# Nanobody swaps against a bacterial HTH hxlR-type domain-containing protein

Target sequence: MPGRPVRGSDTGRPLMAALDLFGRRWVLRIVWELRDGPVGFRALQQRCDNMSSSVLRQRLTELLEARIVTQQPDTTYTLSELGHEAHQALRPLADWSEKWSQP

Starting nanobody (VHH): QVQLVESGGGLVQAGDSLRLSCAASGRTSSLIYMGWFRQAPGKERERVASILTGSGRTDYADSVKGRFTISRDNAKRTLYLQMNTLKPEDTAVYYCAATDDDQEFYWGQGTQVTVSS

Predicted structure:
Amino acid sequence: MPGRPVRGSDTGRPLMAALDLFGRRWVLRIVWELRDGPVGFRALQQRCDNMSSSVLRQRLTELLEARIVTQQPDTTYTLSELGHEAHQALRPLADWSEKWSQP
Amino acid sequence: QVQLVESGGGLVQAGDSLRLSCAASGRTSSLIYMGWFRQAPGKERERVASILTGSGRTDYADSVKGRFTISRDNAKRTLYLQMNTLKPEDTAVYYCAATDDDQEFYWGQGTQVTVSS
């Protein structure tokens, strides 16, 4: 969350907080897999290469706390409004990284 | 706290249209998600349609795409489900549901929709 200490900033500047969150293992993959609507826990686990249940729960908790993900009353997960905005904001970086990876 | 009350259910014939309403009261400005769910006898509850309260982004189950439309009247705090071209397999109890900004869930009591051949 913005305002808390994160890597490279004692005051927790918002960009550094976002980079710290999105740099955690599986976080960007989870956001990607939720882009097209709600997904249940087990289906999301399968889409994310069968990551361990404990890791997935931890990442979902972090994403819920950051308001990137929300849980629907049927307990499925979906991107929040901020989550959709974050997904869109990250797309240019993802596109650039593919160019960067070319020989 | 939020209370949700559905109305508009009933008995109709296949091919008919029906509009469900869900009146929300209480701390409704905290809602970030609203949706319609349904449960047919002997089946699990399934999502029908949902809407994000800020952007208005909607999502639909494949079985109702093109036939059902979710909408919301923020001034009156009412969620709607317009159901066109109804089929017997649409017969179910329909529930209004919501999630607030603290991730608390709210459910209505349900309204019966019955579609006869």

The site on this HxlR-type protein centred on target residues T70 to T78, which form two strands and the P73–D74 loop between them. It also took in the D36–P38 loop and helical residues E81 and H84. At the start, the binder's CDR3 lay along target T70 to P73, its framework met P73, D74 and P38, and its CDR2 reached the helix. Numbering is sequential along each chain and follows no antibody scheme.

All structures and binding outcomes here were computed rather than measured. Each design was made from the parent sequence, meaning the best one up to that point.

## Design 1: D59W

Binder D59, in CDR2, only grazed target D36, G37 and P38. Introducing D59W was predicted to raise binding, and the swap was carried forward.

The tryptophan lay against target G37 and P38 and hydrogen-bonded to the D36 backbone, while binder R47 gained packing and a salt bridge with target D74. A broad ring probably suited the glycine–proline surface better than a small acid placed near another acid.

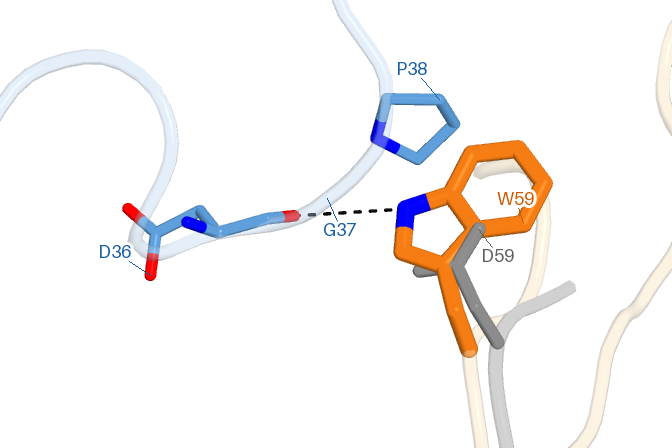
D59W beside target D36, G37 and P38, with the old side chain gray, the new one orange and target residues blue. Only one of the repeated predictions is pictured each time, with dashes for its possible hydrogen bonds; the text follows the consensus of the predictions, so the two can differ.

## Design 2: S50N

Binder S50, in CDR2, hydrogen-bonded to target Q72. With S50N on the binder, predicted affinity roughly matched that of the parent sequence, which was retained. Asparagine also bonded to Q72, so one polar contact apparently just replaced another.

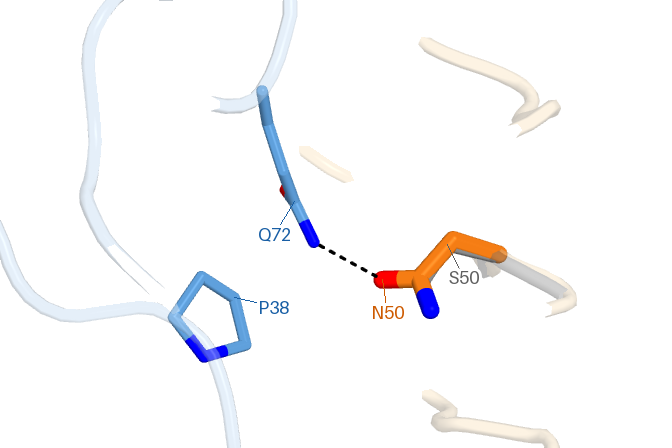
S50N with target P38 and Q72.

## Design 3: Y33F

Binder Y33, in CDR1, rested against target Q72 and T78. The Y33F variant was modelled as neither a stronger nor a weaker binder and was not adopted. Phenylalanine kept both contacts and also touched target P73, suggesting that the tyrosine hydroxyl was dispensable.

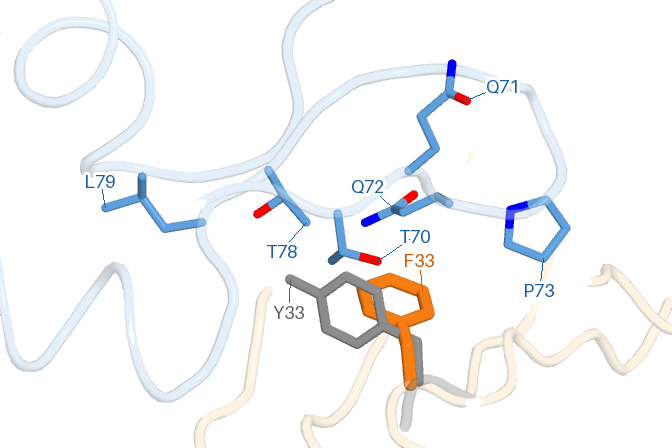
Y33F near target Q72, P73 and T78.

## Design 4: Y33E/A97I/D101W

Binder Y33 met target Q72 and T78, while in CDR3, A97 sat against target P73 and D101 brushed target R67. Carrying Y33E/A97I/D101W, the binder was expected to attach far less firmly, and the swaps were dropped.

No reliable bound arrangement emerged. A charge at position 33 or crowding at 97 could have been responsible, but their effects could not be separated from that of D101W.

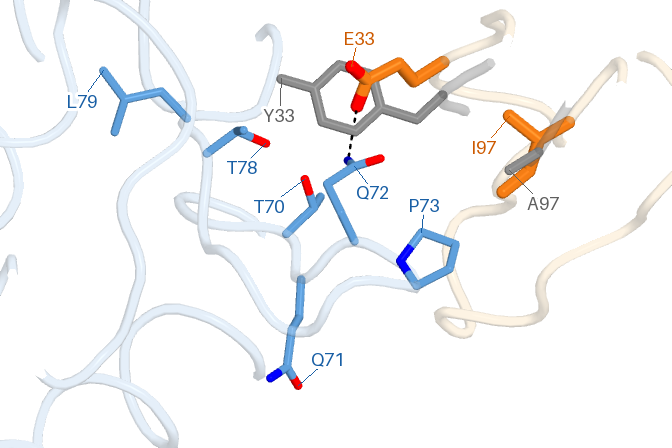
Y33E and A97I near target Q72, P73 and T78.

## Design 5: R57S

Binder R57, in CDR2, lay against target H84 and hydrogen-bonded to it. Introducing R57S lowered predicted binding sharply, so arginine stayed. Serine made no lasting contact with the target, probably being too short to reach the histidine.

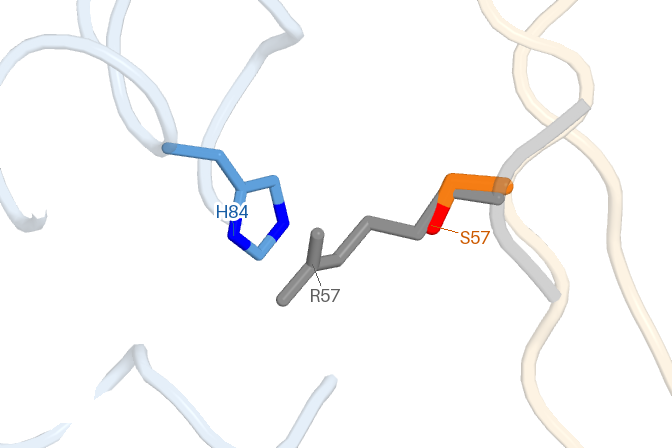
R57S with target H84.

## Design 6: L52K

Binder L52, in CDR2, leaned on target E81. With L52K on the binder, computed affinity fell far below that of the parent sequence, and leucine was kept.

The complex could not be modelled with confidence, leaving no contacts to explain the loss. Lysine beside glutamate looks attractive, but a charge in a packed position may cost more in lost hydration than pairing repays.

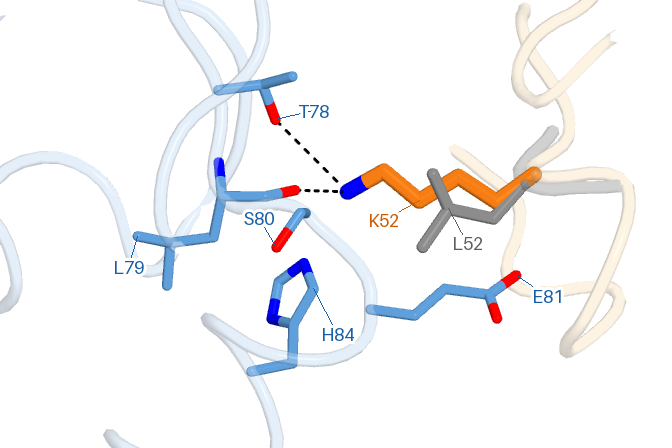
L52K near target L79, S80, E81 and H84.

## Design 7: I32T/Y33L/F105H

In the binder's CDR1, I32 skimmed target T70 and Y33 met Q72 and T78. In CDR3, F105 covered target Q71, Q72 and P73. The I32T/Y33L/F105H variant was predicted to be the stronger binder and became the parent sequence.

Binder T32 had no consistent contact, L33 touched target Q72, and H105 lay on target Q71 and P73. Framework residue F37 also gained contact with Q72. Smaller side chains may have allowed a better fit around that glutamine, though no single swap could be credited.

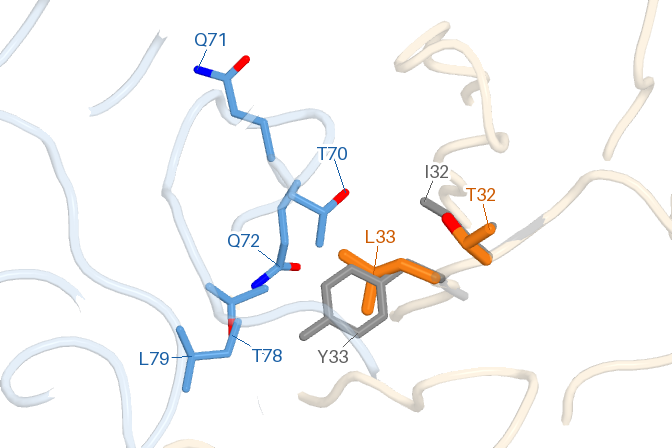
Y33L and I32T near target T70, Q72 and T78.

## Design 8: T53Y

Binder T53, in CDR2, made only glancing contact with target E81. Carrying T53Y, the binder was predicted to attach less firmly, and the swap was discarded. Tyrosine found no stable partner on the target, and the contacts did not explain the decline.

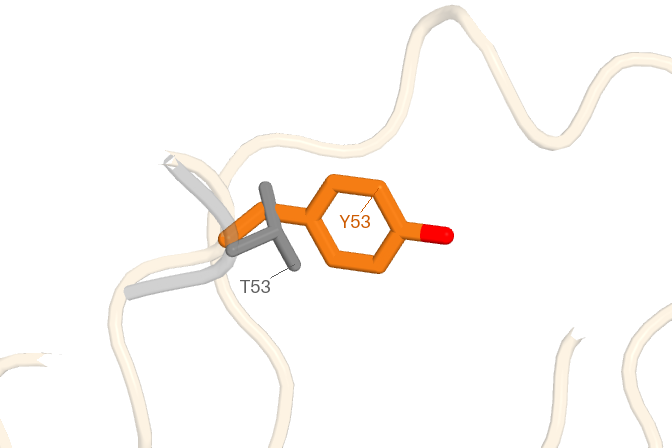
T53Y, with no target residue close enough to be drawn.

## Design 9: G56W/R57S/T99Y

In CDR2, binder G56 grazed target E81 and R57 rested on H84, while T99 in CDR3 hydrogen-bonded to the target Q71 backbone. Introducing G56W/R57S/T99Y greatly lowered computed binding, so the parent sequence stood.

The binder's placement was uncertain. R57S had already been costly alone and may account for much of the loss, leaving the other swaps hard to judge.

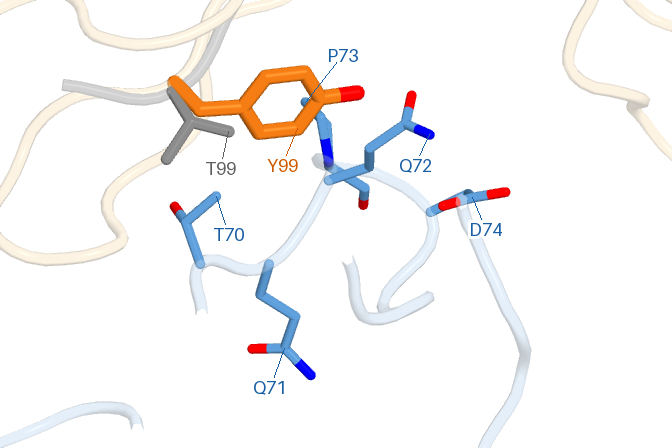
T99Y near target Q71, Q72 and P73, with the variant laid onto the earlier design's pose.

## Design 10: S50A/S55Y/W59L

Within the binder's CDR2, S50 now only brushed target Q72, S55 bonded to target E81 through backbone and side chain, and W59 covered target G37 and P38. With S50A/S55Y/W59L, predicted affinity decreased steeply, and none of the swaps was kept.

No trustworthy pose was found. Losing the serine hydroxyl at 55 or the large ring at 59 were both plausible causes.

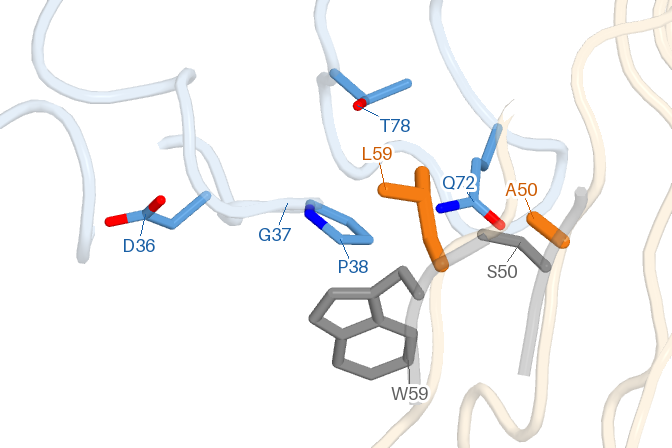
W59L and S50A near target G37, P38 and Q72.

## Design 11: W59D

Binder W59 lay across target G37 and P38. The W59D variant, which restored the starting residue, was modelled as much the weaker binder and was set aside.

Aspartate touched only target P38. Binder R47 lost its packing and salt bridge with target D74, and binder F37 lost Q72, suggesting that tryptophan helped seat the neighbouring framework.

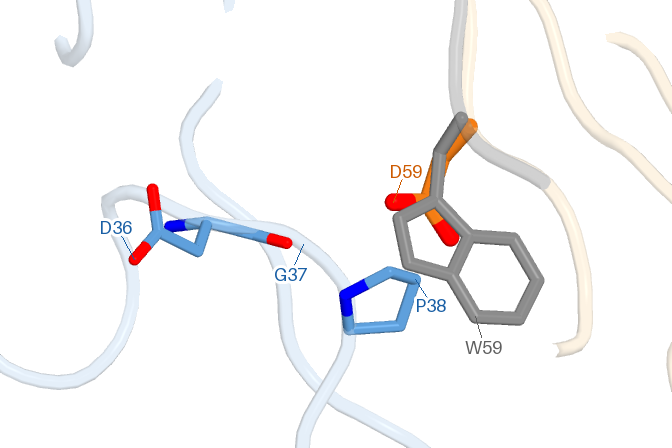
W59D with target D36, G37 and P38.

## Design 12: G56N

Binder G56, in CDR2, was in marginal contact with target E81. Carrying G56N, the binder was expected to attach about as firmly, and glycine remained. Asparagine held no regular target contact, presumably fitting at the edge without contributing.

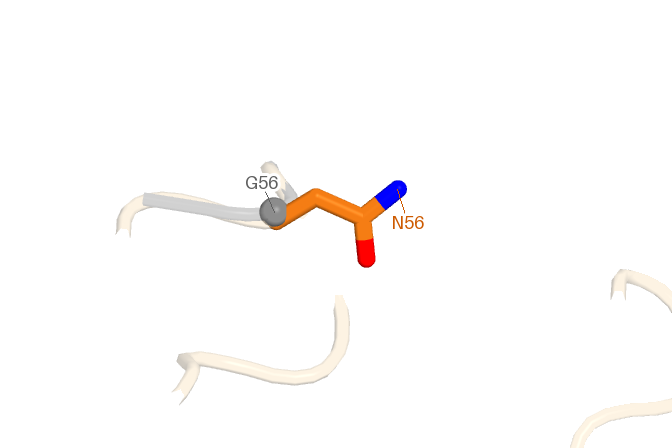
G56N, with no target residue near enough to show.

## Design 13: S50N

Binder S50 only skimmed target Q72 in this parent sequence. Introducing S50N was predicted to raise binding, and the swap was carried forward.

Asparagine hydrogen-bonded to Q72, although binder F37 lost contact with target P73. In design 2, serine had already supplied that bond. After I32T/Y33L/F105H it no longer did, so the longer amide probably had a gap to bridge.

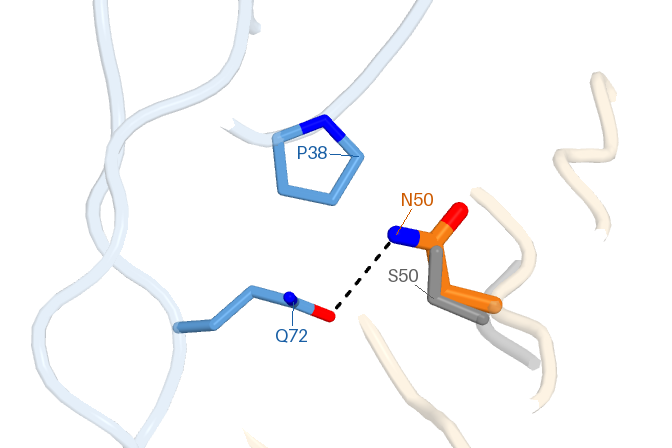
S50N beside target Q72 and P38.

## Design 14: A97K

Binder A97, at the base of CDR3, sat against target P73. With A97K on the binder, modelled affinity decreased greatly, so alanine stayed. No dependable complex was obtained. A long, charged side chain probably could not fit where a methyl group had met the proline.

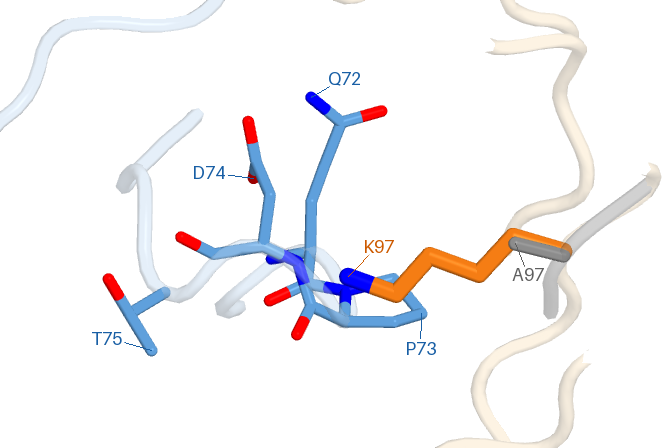
A97K near target Q72, P73 and D74, with the variant laid onto the earlier design's pose.

## Design 15: A98L

Binder A98, in CDR3, scarcely reached target P73. The A98L variant was predicted to be a far weaker binder and was rejected.

Leucine made no persistent target contact. Binder T99 and H105 lost their hold on target Q71, and W59 lost its bond to the target D36 backbone, although binder F37 regained P73. The added bulk may have displaced CDR3 and shifted the binder.

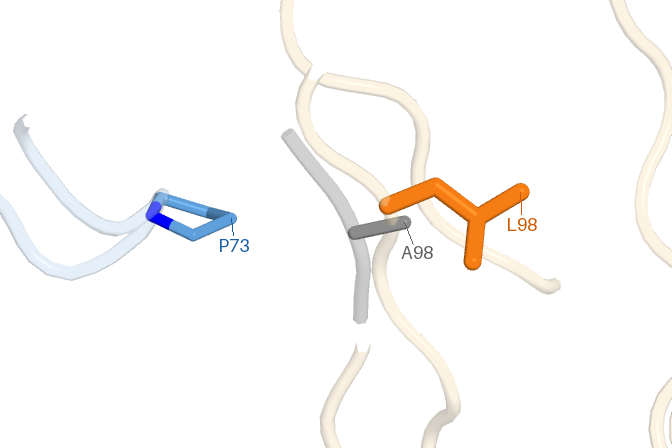
A98L with target P73.

## Design 16: W59D

With N50 now in place, binder W59 covered target G37 and P38 and bonded to the D36 backbone. Carrying W59D, the binder was predicted to attach far less firmly, so tryptophan was retained.

Aspartate again touched only P38. Binder N50 gained packing against target Q72, but R47 lost target T76 and D74, salt bridge included. This reinforced the inference that W59 supported R47.

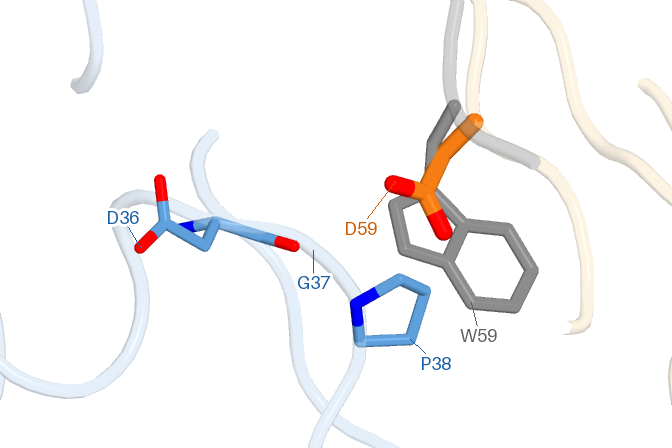
W59D beside target D36, G37 and P38.

## Design 17: R57N

Binder R57 rested on target H84. Introducing R57N lowered computed binding, and the swap was not kept. Asparagine hardly reached the histidine. Together with R57S, this suggested a need for length, though arginine's charge may also have mattered.

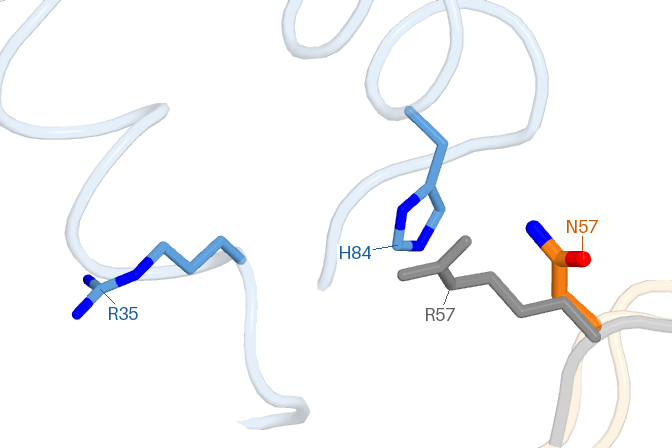
R57N with target R35 and H84.

## Design 18: L33I

Binder L33, in CDR1, lay against target Q72. With L33I, predicted affinity dropped far below that of the parent sequence, and leucine stayed.

Isoleucine still met Q72, and binder N50 gained packing there, so the contacts did not explain the loss. Branching close to the backbone, which tyrosine, phenylalanine and leucine all lack, may have strained the local fit.

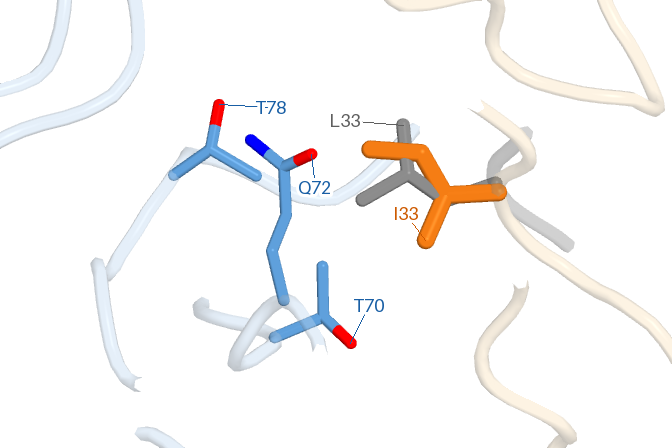
L33I with target T70, Q72 and T78.

## Design 19: L52Q/G54T/G56S

These CDR2 positions all bordered target E81: L52 leaned on it, G54 bonded to it through the backbone, and G56 grazed it. The L52Q/G54T/G56S variant was computed to be the weaker binder and was not adopted.

Binder Q52 kept the E81 contact and bonded to the target L79 backbone, but T54 lost its bond and S56 had no steady partner. Glycine at 54 may have permitted a turn that threonine resisted, though that swap was not isolated.

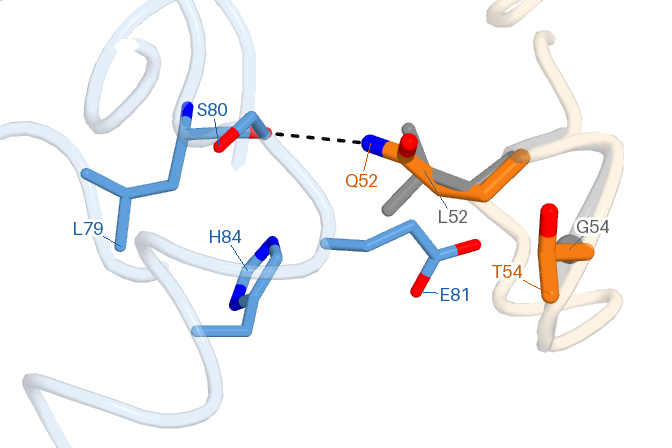
L52Q and G54T near target L79, S80, E81 and H84.

## The final sequence and what the target wants

Design 13 was the best overall. It carried I32T/Y33L/S50N/D59W/F105H, had a confidently modelled interface, and was predicted to bind far better than the starting nanobody.

Final sequence: QVQLVESGGGLVQAGDSLRLSCAASGRTSSLTLMGWFRQAPGKERERVANILTGSGRTWYADSVKGRFTISRDNAKRTLYLQMNTLKPEDTAVYYCAATDDDQEHYWGQGTQVTVSS

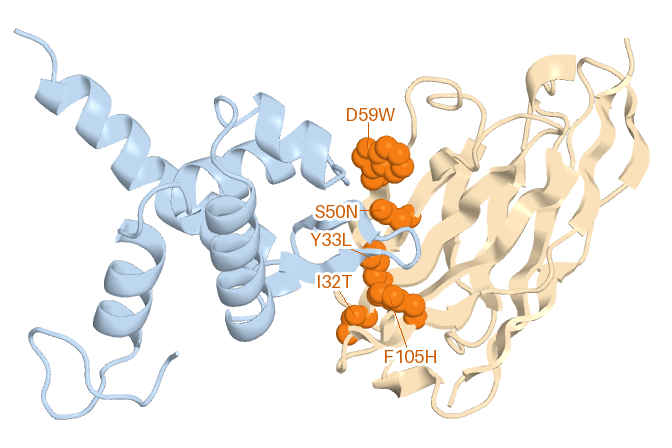
The final complex, with the target pale blue, the binder pale orange and side chains that differ from the start as orange spheres.

The predictions most clearly favored tryptophan at binder position 59, covering the target's D36–P38 loop while framework R47 paired with target D74. Around target Q72, they favored leucine at 33 alongside T32 and H105, and in that setting a hydrogen-bonding asparagine at 50.

Along target T70 to P73, the favored binder kept small alanines at 97 and 98, the rings of H105 and W107 against the proline, and hydrogen bonds from T99 and Q103 to the Q71 backbone. At the helix, it kept hydrophobic L52 and hydrogen-bonding G54 and S55 around target E81, with long R57 reaching target H84. Support for binder positions 47, 54, 55, 99, 103, 105 and 107 came mainly from contacts, since none was swapped alone.

The predictions argued against aspartate at 59, short side chains at 57, lysine at 52 or 97, isoleucine at 33, and added bulk at 53 or 98, even though those last two positions hardly touched the target.